The target was a ribbon-helix-helix domain-containing protein from Thalassobaculum.

Target sequence: MQEADLNSDGKNRHRLRRNVTIGERRTSVSLEGHVWLGLSDVCQREAIDIDALCTEVDRRRVRSSMSSALRVFLLLYFRGLAEAIGNHHAAGRPDGAGHLAMALDVFSAGEQLREAA

Starting minibinder: MSRRERIERMVDELLEEYAPKIRRVGGRNSPEFRRLMRRLLLAFLEGSSEADEAWAELFEAVIRDAPELIPVFAEIQYEADELLRELEAEERR

All complexes described here were modeled, and their binding outcomes were predicted rather than measured.

The first variant combined A56H, I70V and D81G, and its predicted effect relative to the starting design was strongly negative. In the binder, Ala56 had rested against target His34, Ile70 had lain on target Leu75 and Leu76, and Asp81 had hydrogen-bonded to target Ser65 and Ser68. The variant could not be placed reliably, so crowding by histidine, shorter reach by valine and lost hydrogen bonds all remained possible causes.

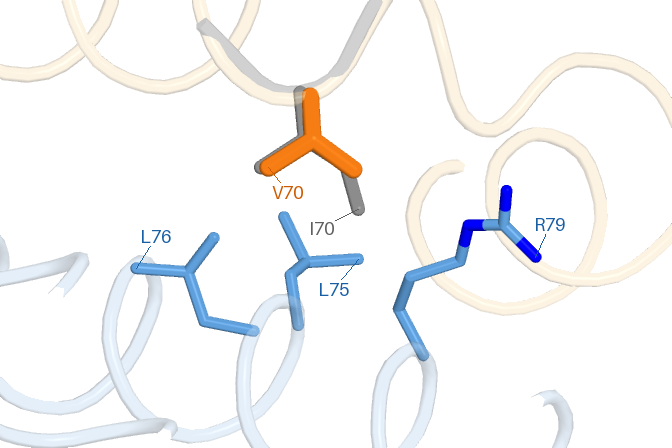
I70V overlaid on the earlier pose, with the old side chain gray, the new one orange, and target Leu75, Leu76 and Arg79 blue. These views use one predicted model apiece and draw its polar contacts as dashes; the text goes by what most predictions agree on, which may be fewer bonds.

E53R, in the binder's third helix, had a positive predicted effect, and this variant became the incumbent. Neither glutamate nor arginine made a lasting contact with the target, although nearby binder Ala51 now touched target Glu32. The charge reversal may have suited that acidic neighborhood, but no direct contact explained the gain.

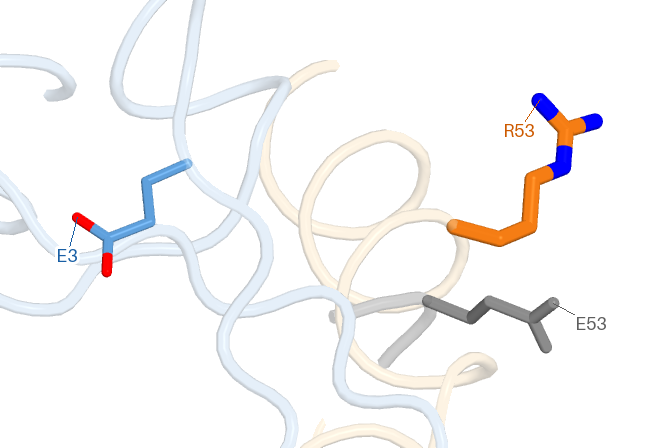
E53R, shown with target Glu3.

A51P, P67R and Q77R came next, with a sharply negative predicted effect. Binder Ala51, Pro67 and Gln77 had touched target Glu32, Arg79 and Ser68, respectively, and no dependable pose emerged for their replacements. Proline could have distorted the third helix, and the new arginines could have been repelled by those of the target.

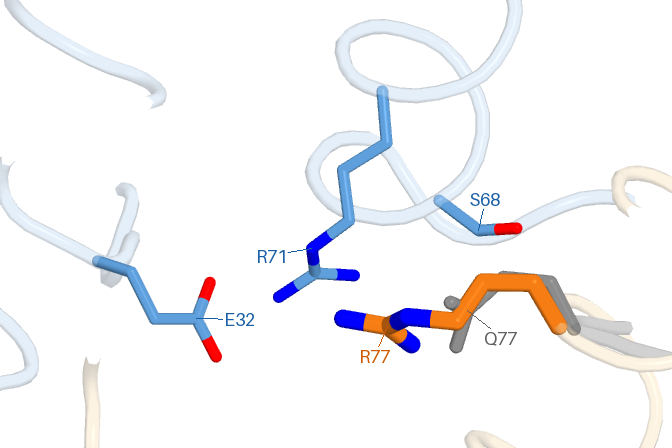
Q77R overlaid on the earlier pose, with target Glu32, Ser68 and Arg71.

For G47D, in the loop before the third helix, the predicted effect was positive, and the mutation joined E53R in the incumbent. Glycine had only grazed target Asn12 and Arg13. Aspartate formed a salt bridge with target Arg15 and hydrogen-bonded to target His14 through both backbone and side chain. An acidic group appeared to complement this basic stretch of the target.

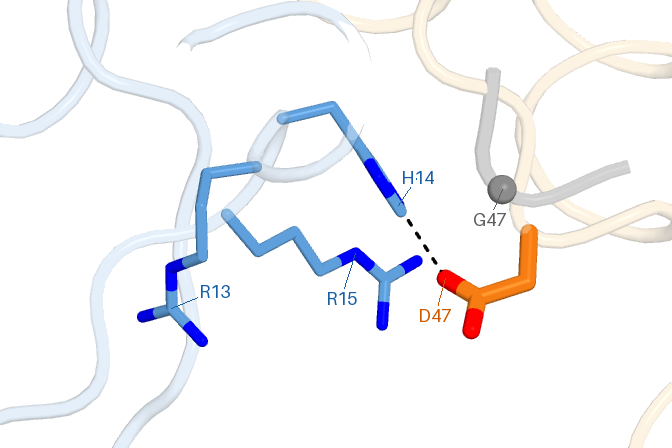
G47D beside target Arg13, His14 and Arg15.

W55F produced a large negative predicted effect. From the binder's third helix, Trp55 had spanned target His34, Val35, Arg71, Leu74 and Leu75. Phenylalanine no longer reached His34 or Leu75, and binder Gln77 lost its hydrogen bond to target Arg71. The site seemed to need the breadth of tryptophan's fused rings, beyond aromatic character alone.

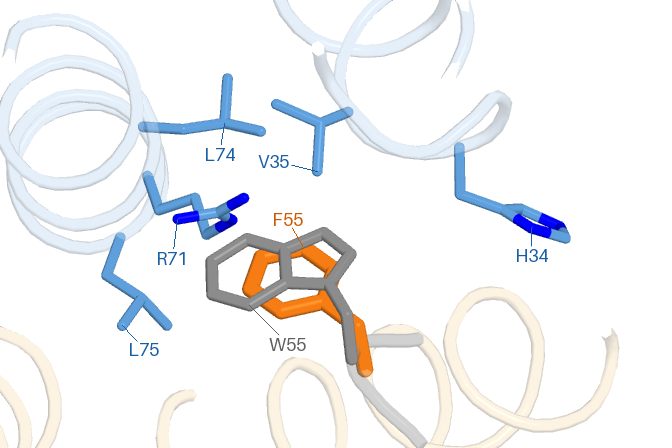
W55F among target His34, Val35, Arg71, Leu74 and Leu75.

With D81F, in the fourth helix, the predicted effect was strongly negative. Binder Asp81 had hydrogen-bonded to the side chains of target Ser65 and Ser68 and to the backbone of Ser65. The variant had no trustworthy pose, but a phenyl ring cannot make those bonds and was probably a bulky intruder in this polar spot.

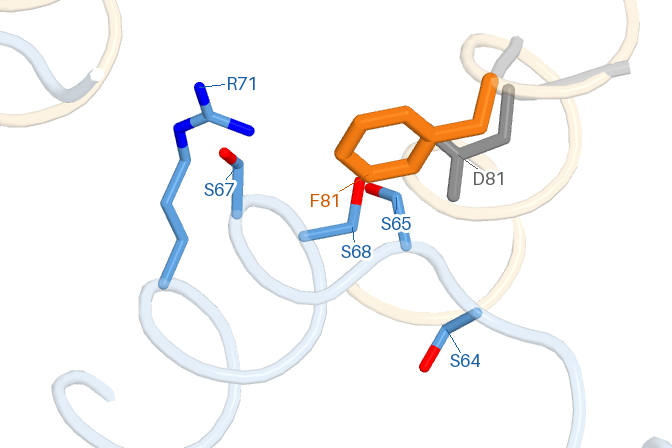
D81F overlaid on the earlier pose, with target Ser64, Ser65, Ser67, Ser68 and Arg71.

The predicted effect of D47A was negative. Alanine merely brushed target Arg15, giving up the salt bridge there and the hydrogen bonds to target His14. This suggested that the earlier gain in this loop came from adding the carboxylate, and that simply replacing a flexible glycine was not enough.

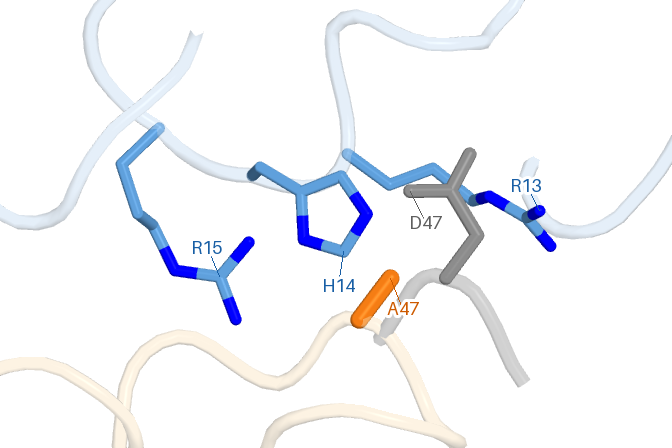
D47A beside target Arg13, His14 and Arg15.

Together, S48T, W55F and D81G had a heavily negative predicted effect. Binder Ser48 had only skimmed target His14, whereas Trp55 had covered a largely hydrophobic patch and Asp81 had engaged the target's serines. Earlier single mutations made the latter two positions the likelier causes, though the variant's placement was too uncertain to confirm this.

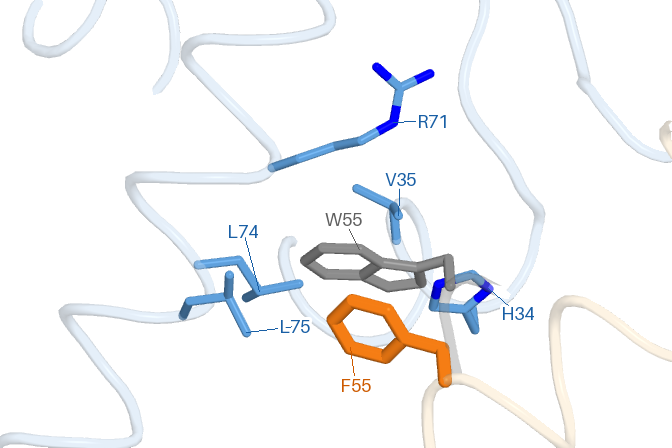
W55F with target His34, Val35, Arg71, Leu74 and Leu75.

A variant carrying F44E, A51Y and Q77Y gave a strongly negative prediction. Binder Phe44 had leaned on target Arg71, Ala51 had touched target Glu32, and Gln77 had hydrogen-bonded to target Arg71 and the backbone of Ser68. No reliable complex emerged. The tyrosines may have been too large for these sites, but their effect could not be separated from that of the new charge.

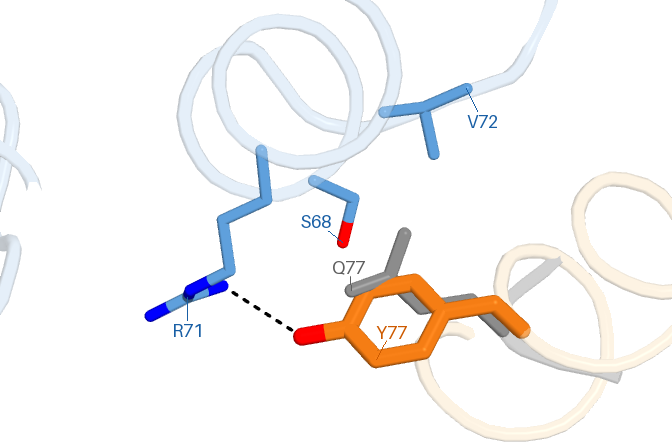
Q77Y near target Ser68, Arg71 and Val72.

F44L, S49P and A56K had a positive predicted effect, and all three entered the incumbent. In the binder's second helix, Leu44 kept the contact with target Arg71, while Lys56 lay against target His34 as alanine had. Ser49 had hardly reached target Lys11 and His14, but Pro49 settled against Lys11 and Asn12. Proline often suits the start of a helix and may have steadied the third one here.

Elsewhere, binder Phe73 gained contact with target Arg71, and binder Tyr78 hydrogen-bonded to target Glu115. Against that, binder Arg85 approached the like-charged target Arg63, and binder Ile63 lost a backbone hydrogen bond to target Arg79. No single mutation could be credited with the net gain.

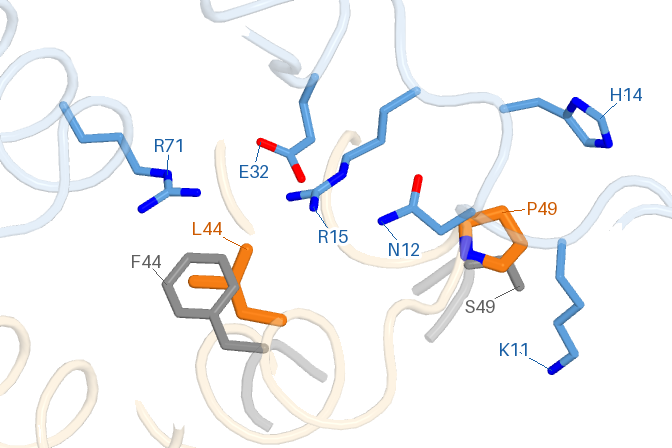
F44L and S49P with target Lys11, Asn12, His14, Arg15, Glu32 and Arg71.

Against this new incumbent, S48T, D52S and Q77L had a negative predicted effect. Binder Thr48 only grazed target His14, and Ser52 preserved aspartate's hydrogen bonding to target Gly33 and His34, though not its packing against His34. Binder Leu77 traded glutamine's hydrogen bonds to target Ser68 and Arg71 for contact with Val72. Binder Val62 and Ile63 also came away from target Leu75, suggesting a wider shift in fit.

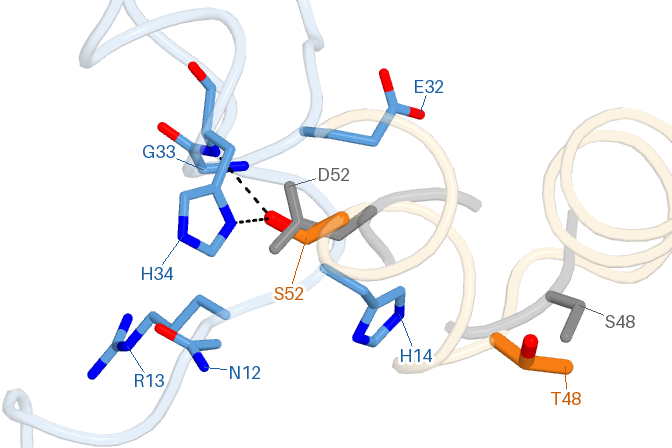
D52S and S48T with target Asn12, Arg13, His14, Glu32, Gly33 and His34.

F59V, in the third helix, was strongly negative in its predicted effect. Binder Phe59 had covered target Leu74, Leu75 and Phe78, of which valine reached only Leu75. Among other changes, binder Val62 lost target Leu75 and binder Phe73 lost target Arg71. Valine was apparently too short to fill this hydrophobic site, and its branching is also less suited to a helix.

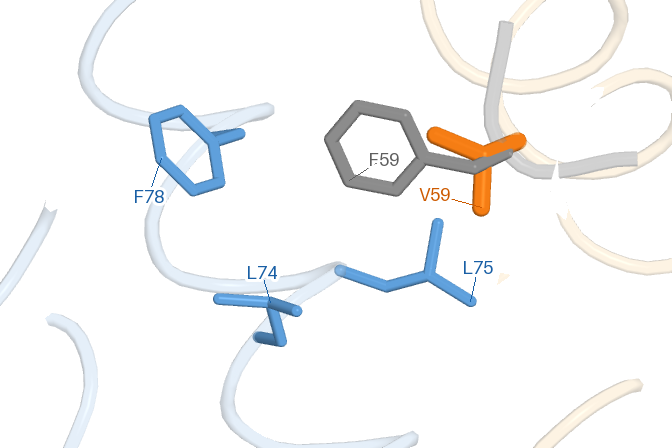
F59V against target Leu74, Leu75 and Phe78.

When W55F was tried alone on the updated incumbent, the predicted effect was negative. Phenylalanine again kept target Val35, Arg71 and Leu74 while losing His34 and Leu75, and binder Tyr78 switched its hydrogen bond from target Glu115 to Arg63. The penalty was milder than before, but tryptophan was preferred in both backgrounds.

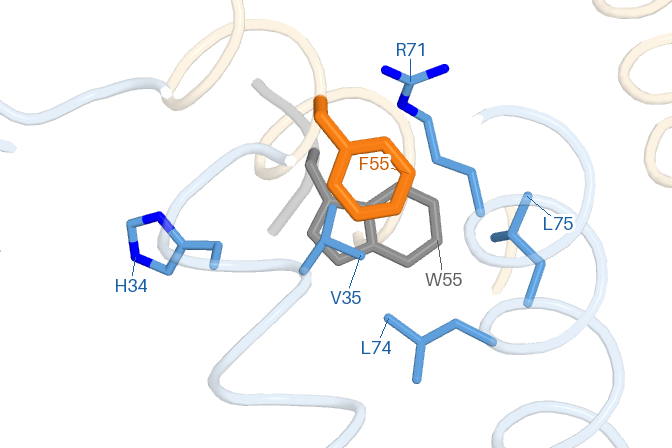
W55F beside target His34, Val35, Arg71, Leu74 and Leu75.

Combining D52S, W55F and I70V brought a large negative predicted effect. Binder Ser52 touched target Glu32 but lacked the hydrogen bonds to Gly33 and His34, and binder Phe55 retained only target Val35 and Arg71. Binder Val70 stayed on target Leu75 and Leu76 but fell short of Arg79. The polar and nonpolar losses probably added up.

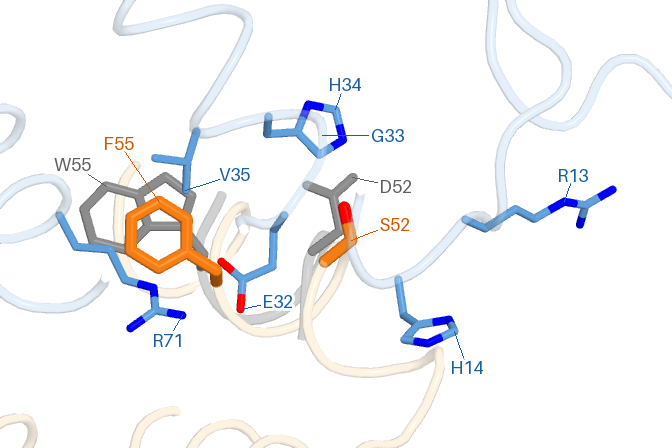
D52S and W55F with target Arg13, His14, Glu32, Gly33, His34, Val35 and Arg71.

For D52S, A54G and I70V, the prediction was strongly negative. Here binder Ser52 still hydrogen-bonded to target Gly33 and His34, Val70 kept isoleucine's partners, and position 54 made no steady contact before or after. These local contacts did not explain the size of the drop. Glycine may have loosened the third helix, and farther away, binder Leu44 and Phe73 lost target Arg71 while Tyr78 lost target Glu115.

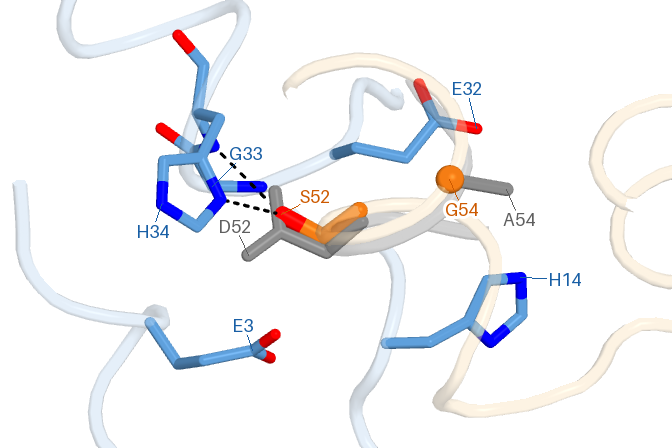
D52S and A54G with target Glu3, His14, Glu32, Gly33 and His34.

D47G, W55F and Q77L together had a sharply negative predicted effect. Binder Gly47 made a backbone hydrogen bond to target His14 but gave up the salt bridge with Arg15. Binder Phe55 held only target Val35 and Leu74, and Leu77 made glancing contacts where glutamine had hydrogen-bonded to target Ser68 and Arg71. Several parts of the interface thus seemed to weaken at once.

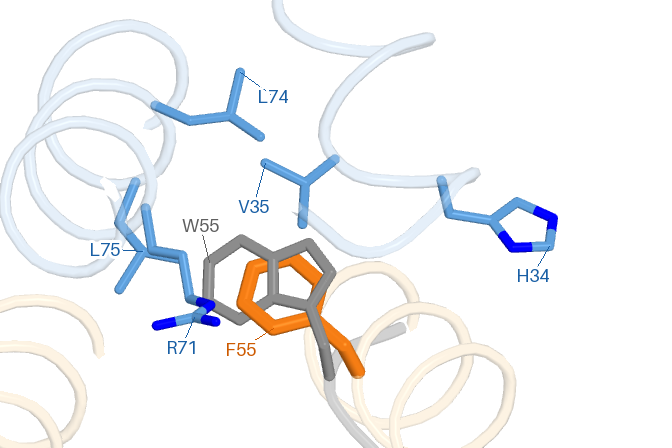
W55F amid target His34, Val35, Arg71, Leu74 and Leu75.

On its own, Q77L had a negative predicted effect. Leucine met target Val72 but could not hydrogen-bond to Ser68 or Arg71. Binder Tyr78 picked up target Val72 and Glu111, while binder Trp55 lost target Leu74, and Val62 and Ile63 lost target Leu75. The new contacts apparently did not make up for the glutamine amide, which may have helped position the binder's helices.

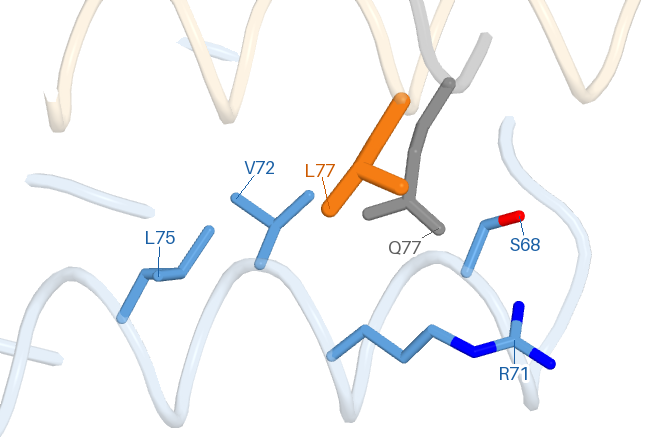
Q77L near target Ser68, Arg71, Val72 and Leu75.

The best design overall carried F44L, G47D, S49P, E53R and A56K, and their combined predicted effect relative to the start was strongly positive.

Final minibinder: MSRRERIERMVDELLEEYAPKIRRVGGRNSPEFRRLMRRLLLALLEDSPEADRAWKELFEAVIRDAPELIPVFAEIQYEADELLRELEAEERR

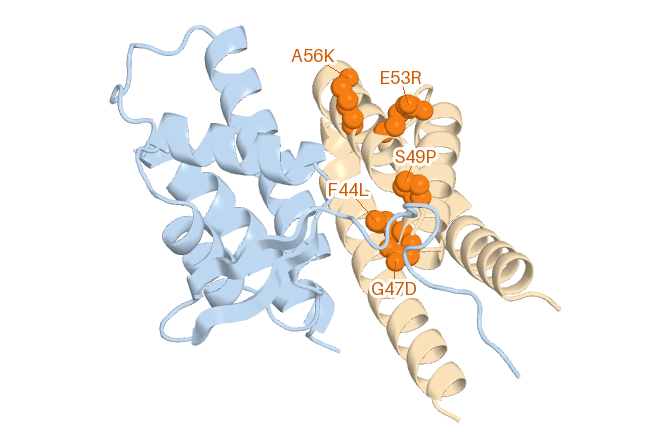
The whole final complex, with the target pale blue, the binder pale orange and the side chains changed from the start as orange spheres.

The predictions favored a binder whose third and fourth helices laid large nonpolar side chains over target Val35, Val72, Leu74, Leu75 and Phe78. Tryptophan at binder position 55 and phenylalanine at 59 had the clearest support, with Val62, Ile63, Ile70 and Phe73 completing the modeled patch. Around it, the predictions preferred matched polar groups: aspartate at 47 for target Arg15, glutamine at 77 for target Ser68 and Arg71, and aspartate at 81 for target Ser65 and Ser68. Arginine at binder position 53 helped without a steady contact, while binder Leu44, Pro49, Asp52 and Lys56 were supported only by combined mutations.

The changes to avoid, by these predictions, were shrinking the central aromatics, removing the loop's negative charge, and replacing the hydrogen-bonding side chains at 77 or 81 with hydrophobic ones. Glycine or proline introduced within the contact helices, beyond their first positions, also looked risky, although neither was tested alone.